Nanobody substitutions against PTS cellobiose transporter subunit IIB

The target was PTS cellobiose transporter subunit IIB: MKRALIICAGGMSSSLIAKKTTDYLQGKGKDIELDATSQSQGAKMIEKDEFDLYLVSPQTKMYFSSLEKAANKKGKPIVNIPPQAYVPIPMGIEKMAKLVENNI

The starting nanobody, numbered sequentially along its chain, was: QVQLQESGGGLVQPGGSLRLSCAASGFTLSSHIMYWVRQAPEKGLEWVSTILDGGSQTYYKDSVKGRFTVSRDNAKNTLYLQMNSLKPEDAAQYYCAAFGEQPEDFWVYRGQGTQVTVSS

Every structure and every effect on binding reported here came from computation, not from an experiment.

The first mutant, D53L in CDR2 with Q102L in CDR3, ranked worse than the starting nanobody. D53 had formed a hydrogen bond to target Q59, whereas leucine could only rest against it. Position 102 lost its faint contact with target M12. Elsewhere, binder I33 and L45 stopped packing against target Q59 and I89, respectively, so the cost could not be assigned to any one loss.

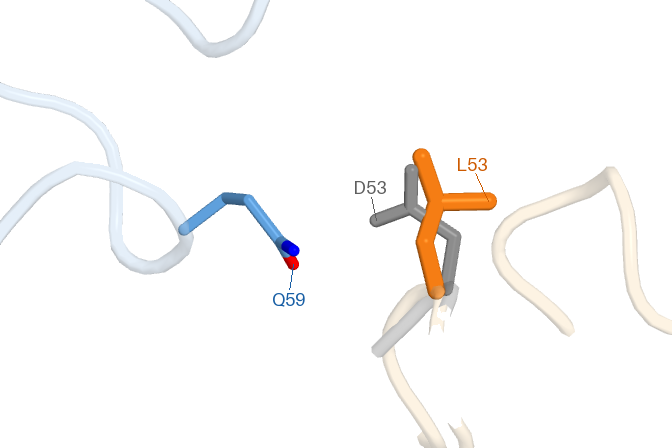
D53L beside target Q59, with the old side chain in gray, the new one in orange and the target in blue. Dashes in these pictures mark polar contacts in a single prediction; the text counts only contacts that most of the models share.

Combining L52N and Q57W, both in CDR2, gave a mutant that ranked far worse. L52 had lain against target P58 and Q59, while binder Q57 had made no consistent contact. The mutant could not be placed reliably on the target. Trading a hydrophobic contact for a polar amide may have been responsible, as may the added bulk of tryptophan.

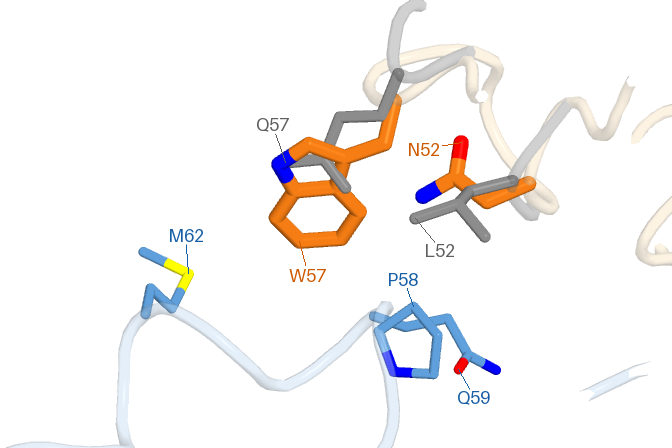
L52N and Q57W with target P58, Q59 and M62.

The CDR3 pair F99R and F106Y ranked far worse than the start. F99 had touched target S13, I17 and P88, and F106 had touched target L16. No dependable model of the complex emerged. A charged arginine plausibly suited this largely nonpolar patch poorly, although the new hydroxyl at 106 could also have mattered.

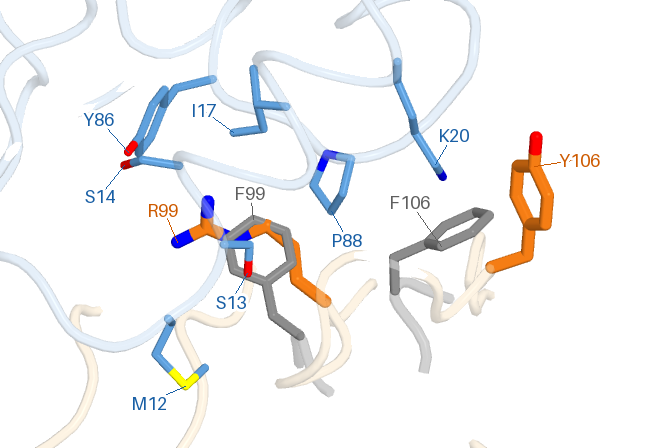
F99R and F106Y with target residues including S13, I17 and P88.

With L52F in CDR2 and F99I in CDR3, the ranking stayed about the same. The larger F52 kept target P58 and Q59 and also reached Y86. I99 held target S13 and P88 but exchanged I17 for L16, and binder I33 lost target Q59. Both sites appeared to tolerate a different hydrophobic shape, and the starting nanobody remained the current lead.

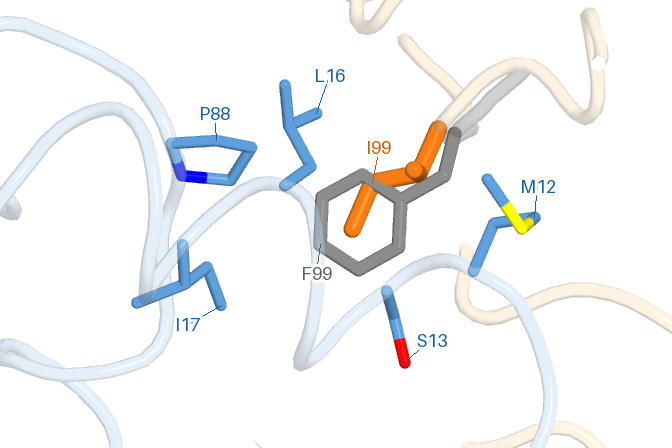
F99I among target M12, S13, L16, I17 and P88.

Y35S in CDR1, together with Q102F, ranked far worse. Y35 had hydrogen-bonded to the backbone of target Y86 and leaned on V87, whereas Q102 had only grazed target M12. The mutant's placement was too uncertain to read contacts from, but serine was probably too short to do the work of tyrosine.

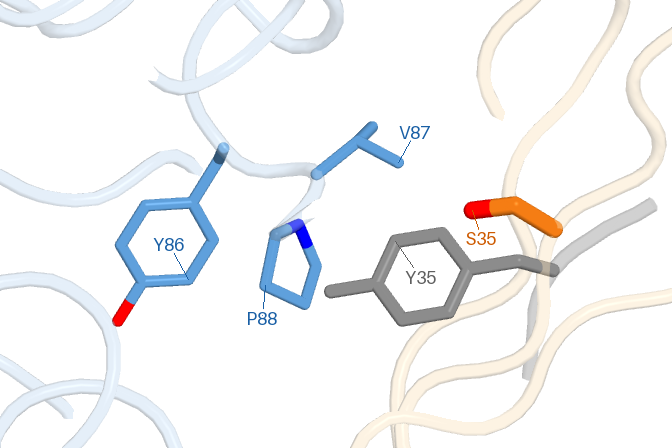
Y35S with target Y86, V87 and P88.

The mutant carrying L52I and F99Y ranked worse. I52 retained target Q59 but lost P58. Y99 kept the phenylalanine's partners and added target L16 and a hydrogen bond to the backbone of target Y86. The lost proline contact may have outweighed these additions, or the new bond may not have repaid the cost of taking a hydroxyl out of water.

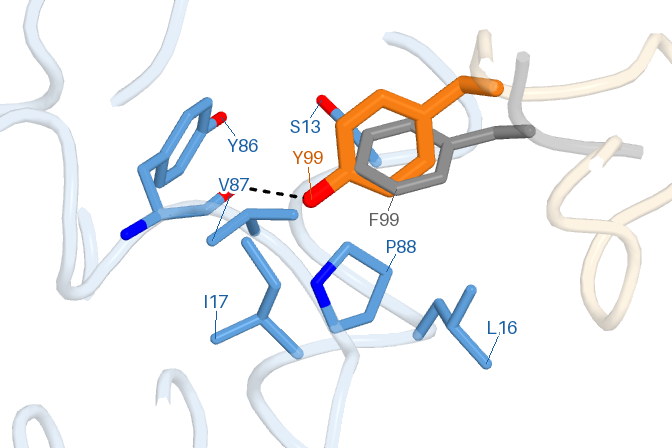
F99Y with target S13, L16, I17, Y86, V87 and P88.

F99I and V108F, both in CDR3, ranked better, and this mutant became the current lead. V108 had scarcely reached target P88, but F108 lay against both P88 and I89, nonpolar partners well suited to an aromatic ring. I99 kept target P88 and gave up S13 and I17 for L16. Since F99I had brought no gain alongside L52F, the new ring was the likelier cause, though it was not tested alone.

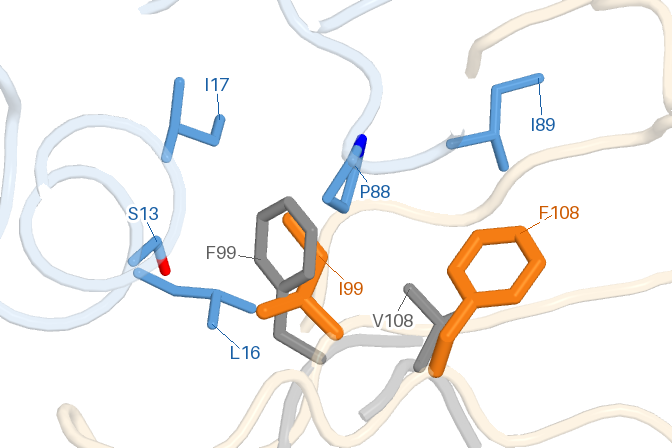
F99I and V108F with target S13, L16, I17, P88 and I89.

Adding L52F and the CDR3 substitution W107V produced a mutant that ranked better than the current lead, and both were kept. F52 again added target Y86 to P58 and Q59, while position 107 only brushed target L16 before and after. Binder H32 and I99 picked up target M12, and binder I33 lost target Y86. Broader packing at 52 may have helped, but so may removing a bulky tryptophan from CDR3.

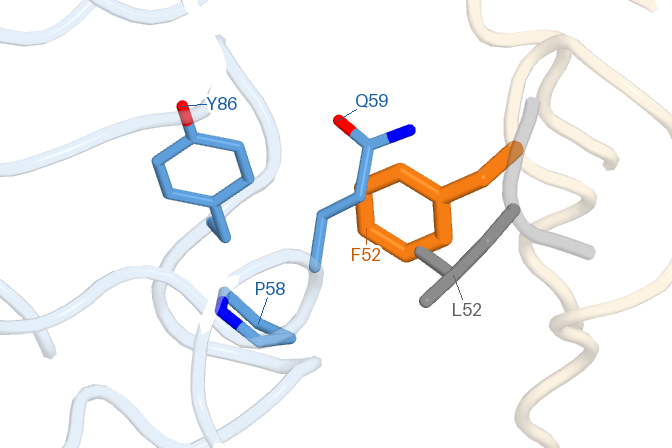
L52F with target P58, Q59 and Y86.

L29V in CDR1 and D53P left the ranking essentially unchanged and were not carried forward. Position 29 had no lasting contact in either form. Proline gave up the hydrogen bond to target Q59, and binder H32 and I99 lost target M12, which suggested that these interactions contributed little.

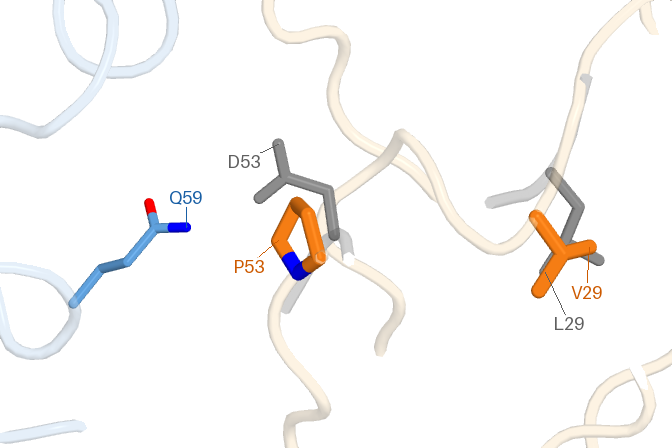
D53P and L29V, shown with target Q59.

A mutant with Y35T and the CDR2 substitution Y59F ranked far worse. Threonine still touched target V87 but lost P88 and the hydrogen bond to the Y86 backbone. The nanobody shifted on the target, with binder H32 and I99 leaving target M12 and framework residue L45 leaving target I89. Binder F59 kept the tyrosine's contacts with target P58 and P83, so suspicion fell mainly on position 35.

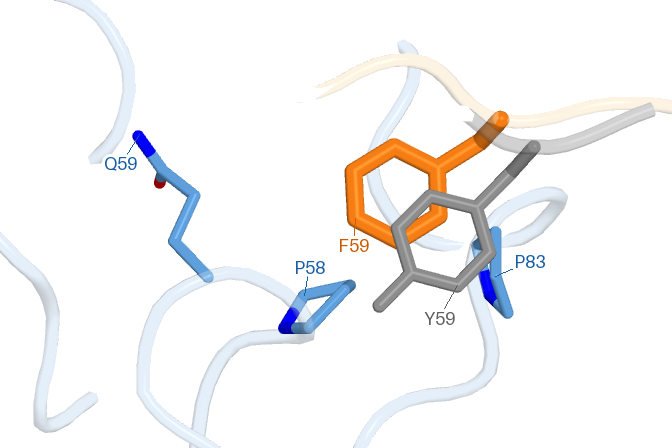
Binder Y59F with target P58, Q59 and P83.

G100V and E101R in CDR3 ranked better and joined the current lead. Both old residues had lightly touched target M12, and neither replacement made a consistent contact. Binder H32 and I99 also lost target M12. The contacts did not explain the gain; a change in loop flexibility or charge was only a possibility.

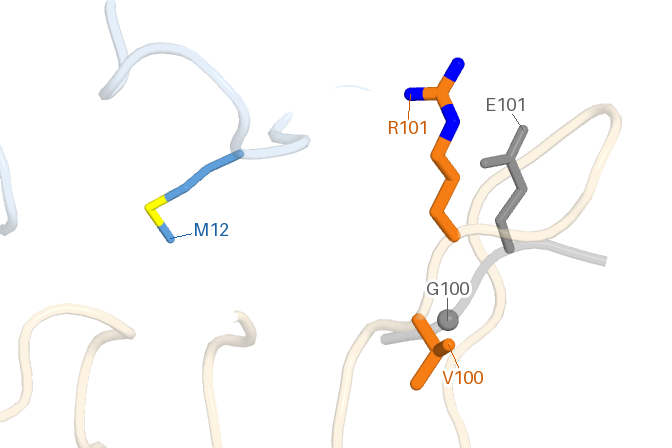
G100V and E101R, shown with target M12.

Against this new lead, Y35A with D53I ranked worse. Alanine lost all of the tyrosine's interactions with target Y86, V87 and P88, and I53 kept only a glancing contact with target Q59 in place of a hydrogen bond. Binder I99 gained target I17. Because the bond at 53 had seemed dispensable earlier, removing the tyrosine was the more probable cause.

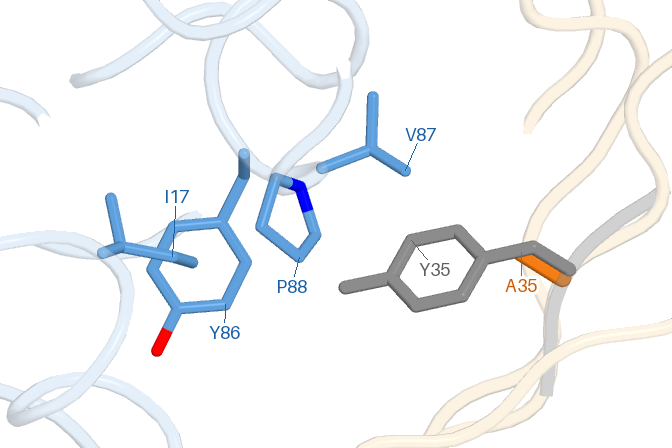
Y35A with target I17, Y86, V87 and P88.

The CDR2 substitutions D53E and G54M ranked about level with the current lead and were not retained. Glutamate, a longer version of the same acid, preserved the hydrogen bond to target Q59. Methionine, like the glycine before it, found no regular partner on the target.

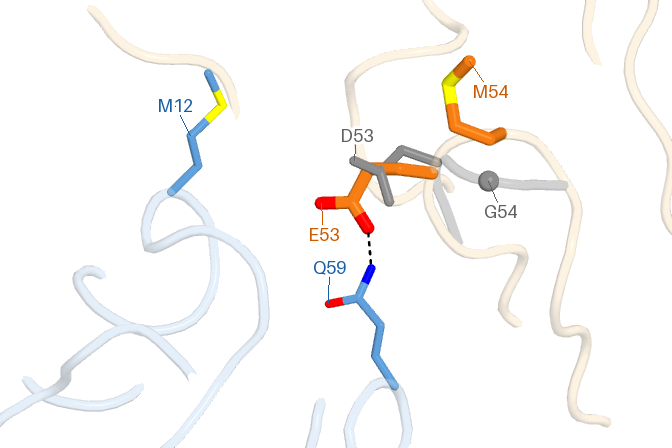
D53E and G54M with target M12 and Q59.

When I33Y in CDR1 was paired with Y59K, the mutant ranked worse. I33 had only skimmed target Y86, whereas Y33 packed against target Y86 and Q59 and hydrogen-bonded to the latter. Binder K59 kept target P83 but lost P58. A flexible, charged chain may have been a poor replacement for a ring that contacted both prolines, although the larger residue at 33 could have carried its own cost.

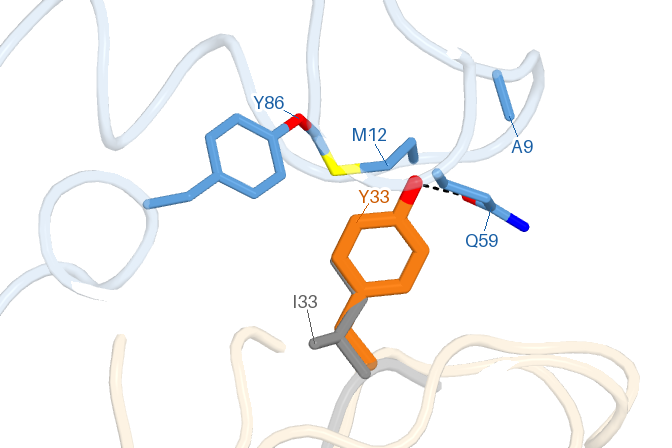
I33Y with target A9, M12, Q59 and Y86.

D53P with Q102E made no appreciable difference to the ranking, and the current lead stood. Proline again reduced the hydrogen bond with target Q59 to a marginal touch, position 102 remained without a stable contact, and binder F106 gained target G11. This supported the inference that the bond at 53 was optional.

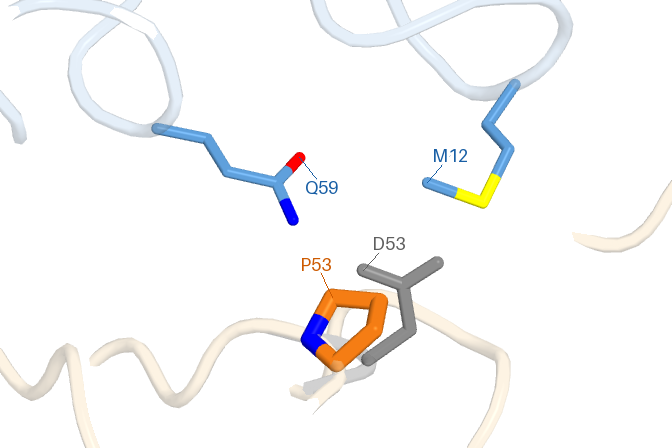
D53P with target M12 and Q59.

Y35M and F106H together ranked worse. Methionine preserved the packing against target V87 and P88 but had no hydroxyl to bond with the Y86 backbone. At 106, the more polar histidine touched target M12, where phenylalanine had touched S13. Nonpolar packing alone may have been insufficient at 35, though the change at 106 could have shared the blame.

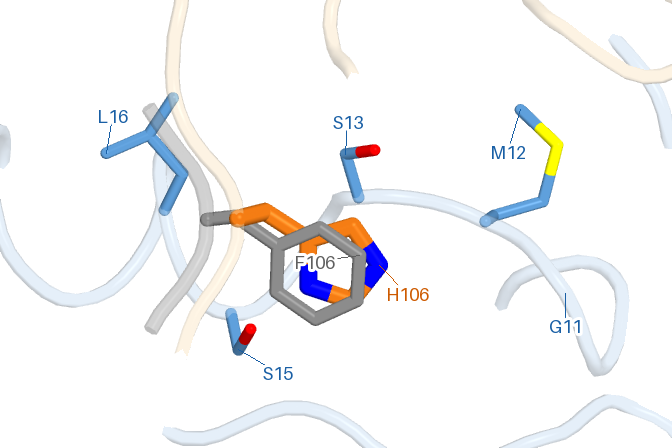
F106H with target G11, M12, S13, S15 and L16.

The best design overall carried L52F, F99I, G100V, E101R, W107V and V108F. It ranked far better than the starting nanobody, and its interface was predicted with confidence.

Its sequence was: QVQLQESGGGLVQPGGSLRLSCAASGFTLSSHIMYWVRQAPEKGLEWVSTIFDGGSQTYYKDSVKGRFTVSRDNAKNTLYLQMNSLKPEDAAQYYCAAIVRQPEDFVFYRGQGTQVTVSS

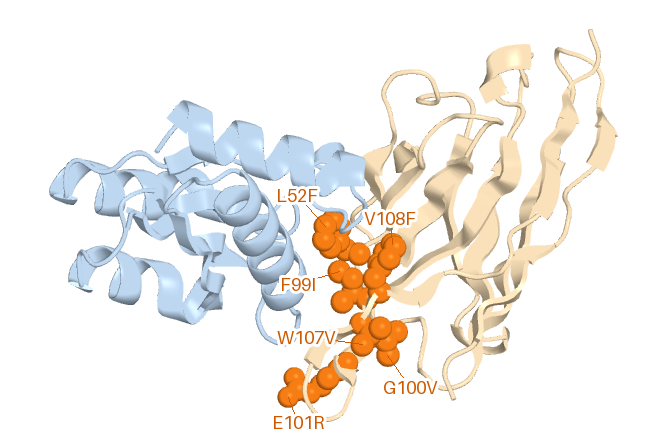
The whole final complex, with the target in pale blue, the binder in pale orange and the side chains that differ from the start as orange spheres.

Taken together, the predictions favored a largely aromatic and hydrophobic surface against the target loop from Y86 to I89 and the patch formed by target P58, Q59 and P83. Tyrosine was preferred at binder position 35, where it bonded to the backbone of target Y86 while covering V87 and P88. Every mutant that replaced it ranked worse or far worse, although each carried a second substitution. Around it, binder F108 and L45 met target I89, with F108 also on P88; binder W47 covered target P83, Q84 and V87; and binder Y59 spanned target P58 and P83. The framework residues L45 and W47 were never varied.

The predictions also favored phenylalanine or leucine at binder position 52, against target P58 and Q59, and isoleucine or phenylalanine at 99, against target P88 and the helix bearing L16 and I17. Binder position 53 accepted aspartate, glutamate or proline, while the mutants with leucine or isoleucine there ranked worse. Binder V100 and R101 were favored as a pair without steady contacts. As far as paired substitutions could show, the changes to avoid for predicted binding were removing Y35, putting polar or charged side chains at 52 or 99, placing lysine at 59, and making the ring at 106 more polar. An added hydrogen bond was no guarantee of improvement when packing against target P58 was lost in the same mutant.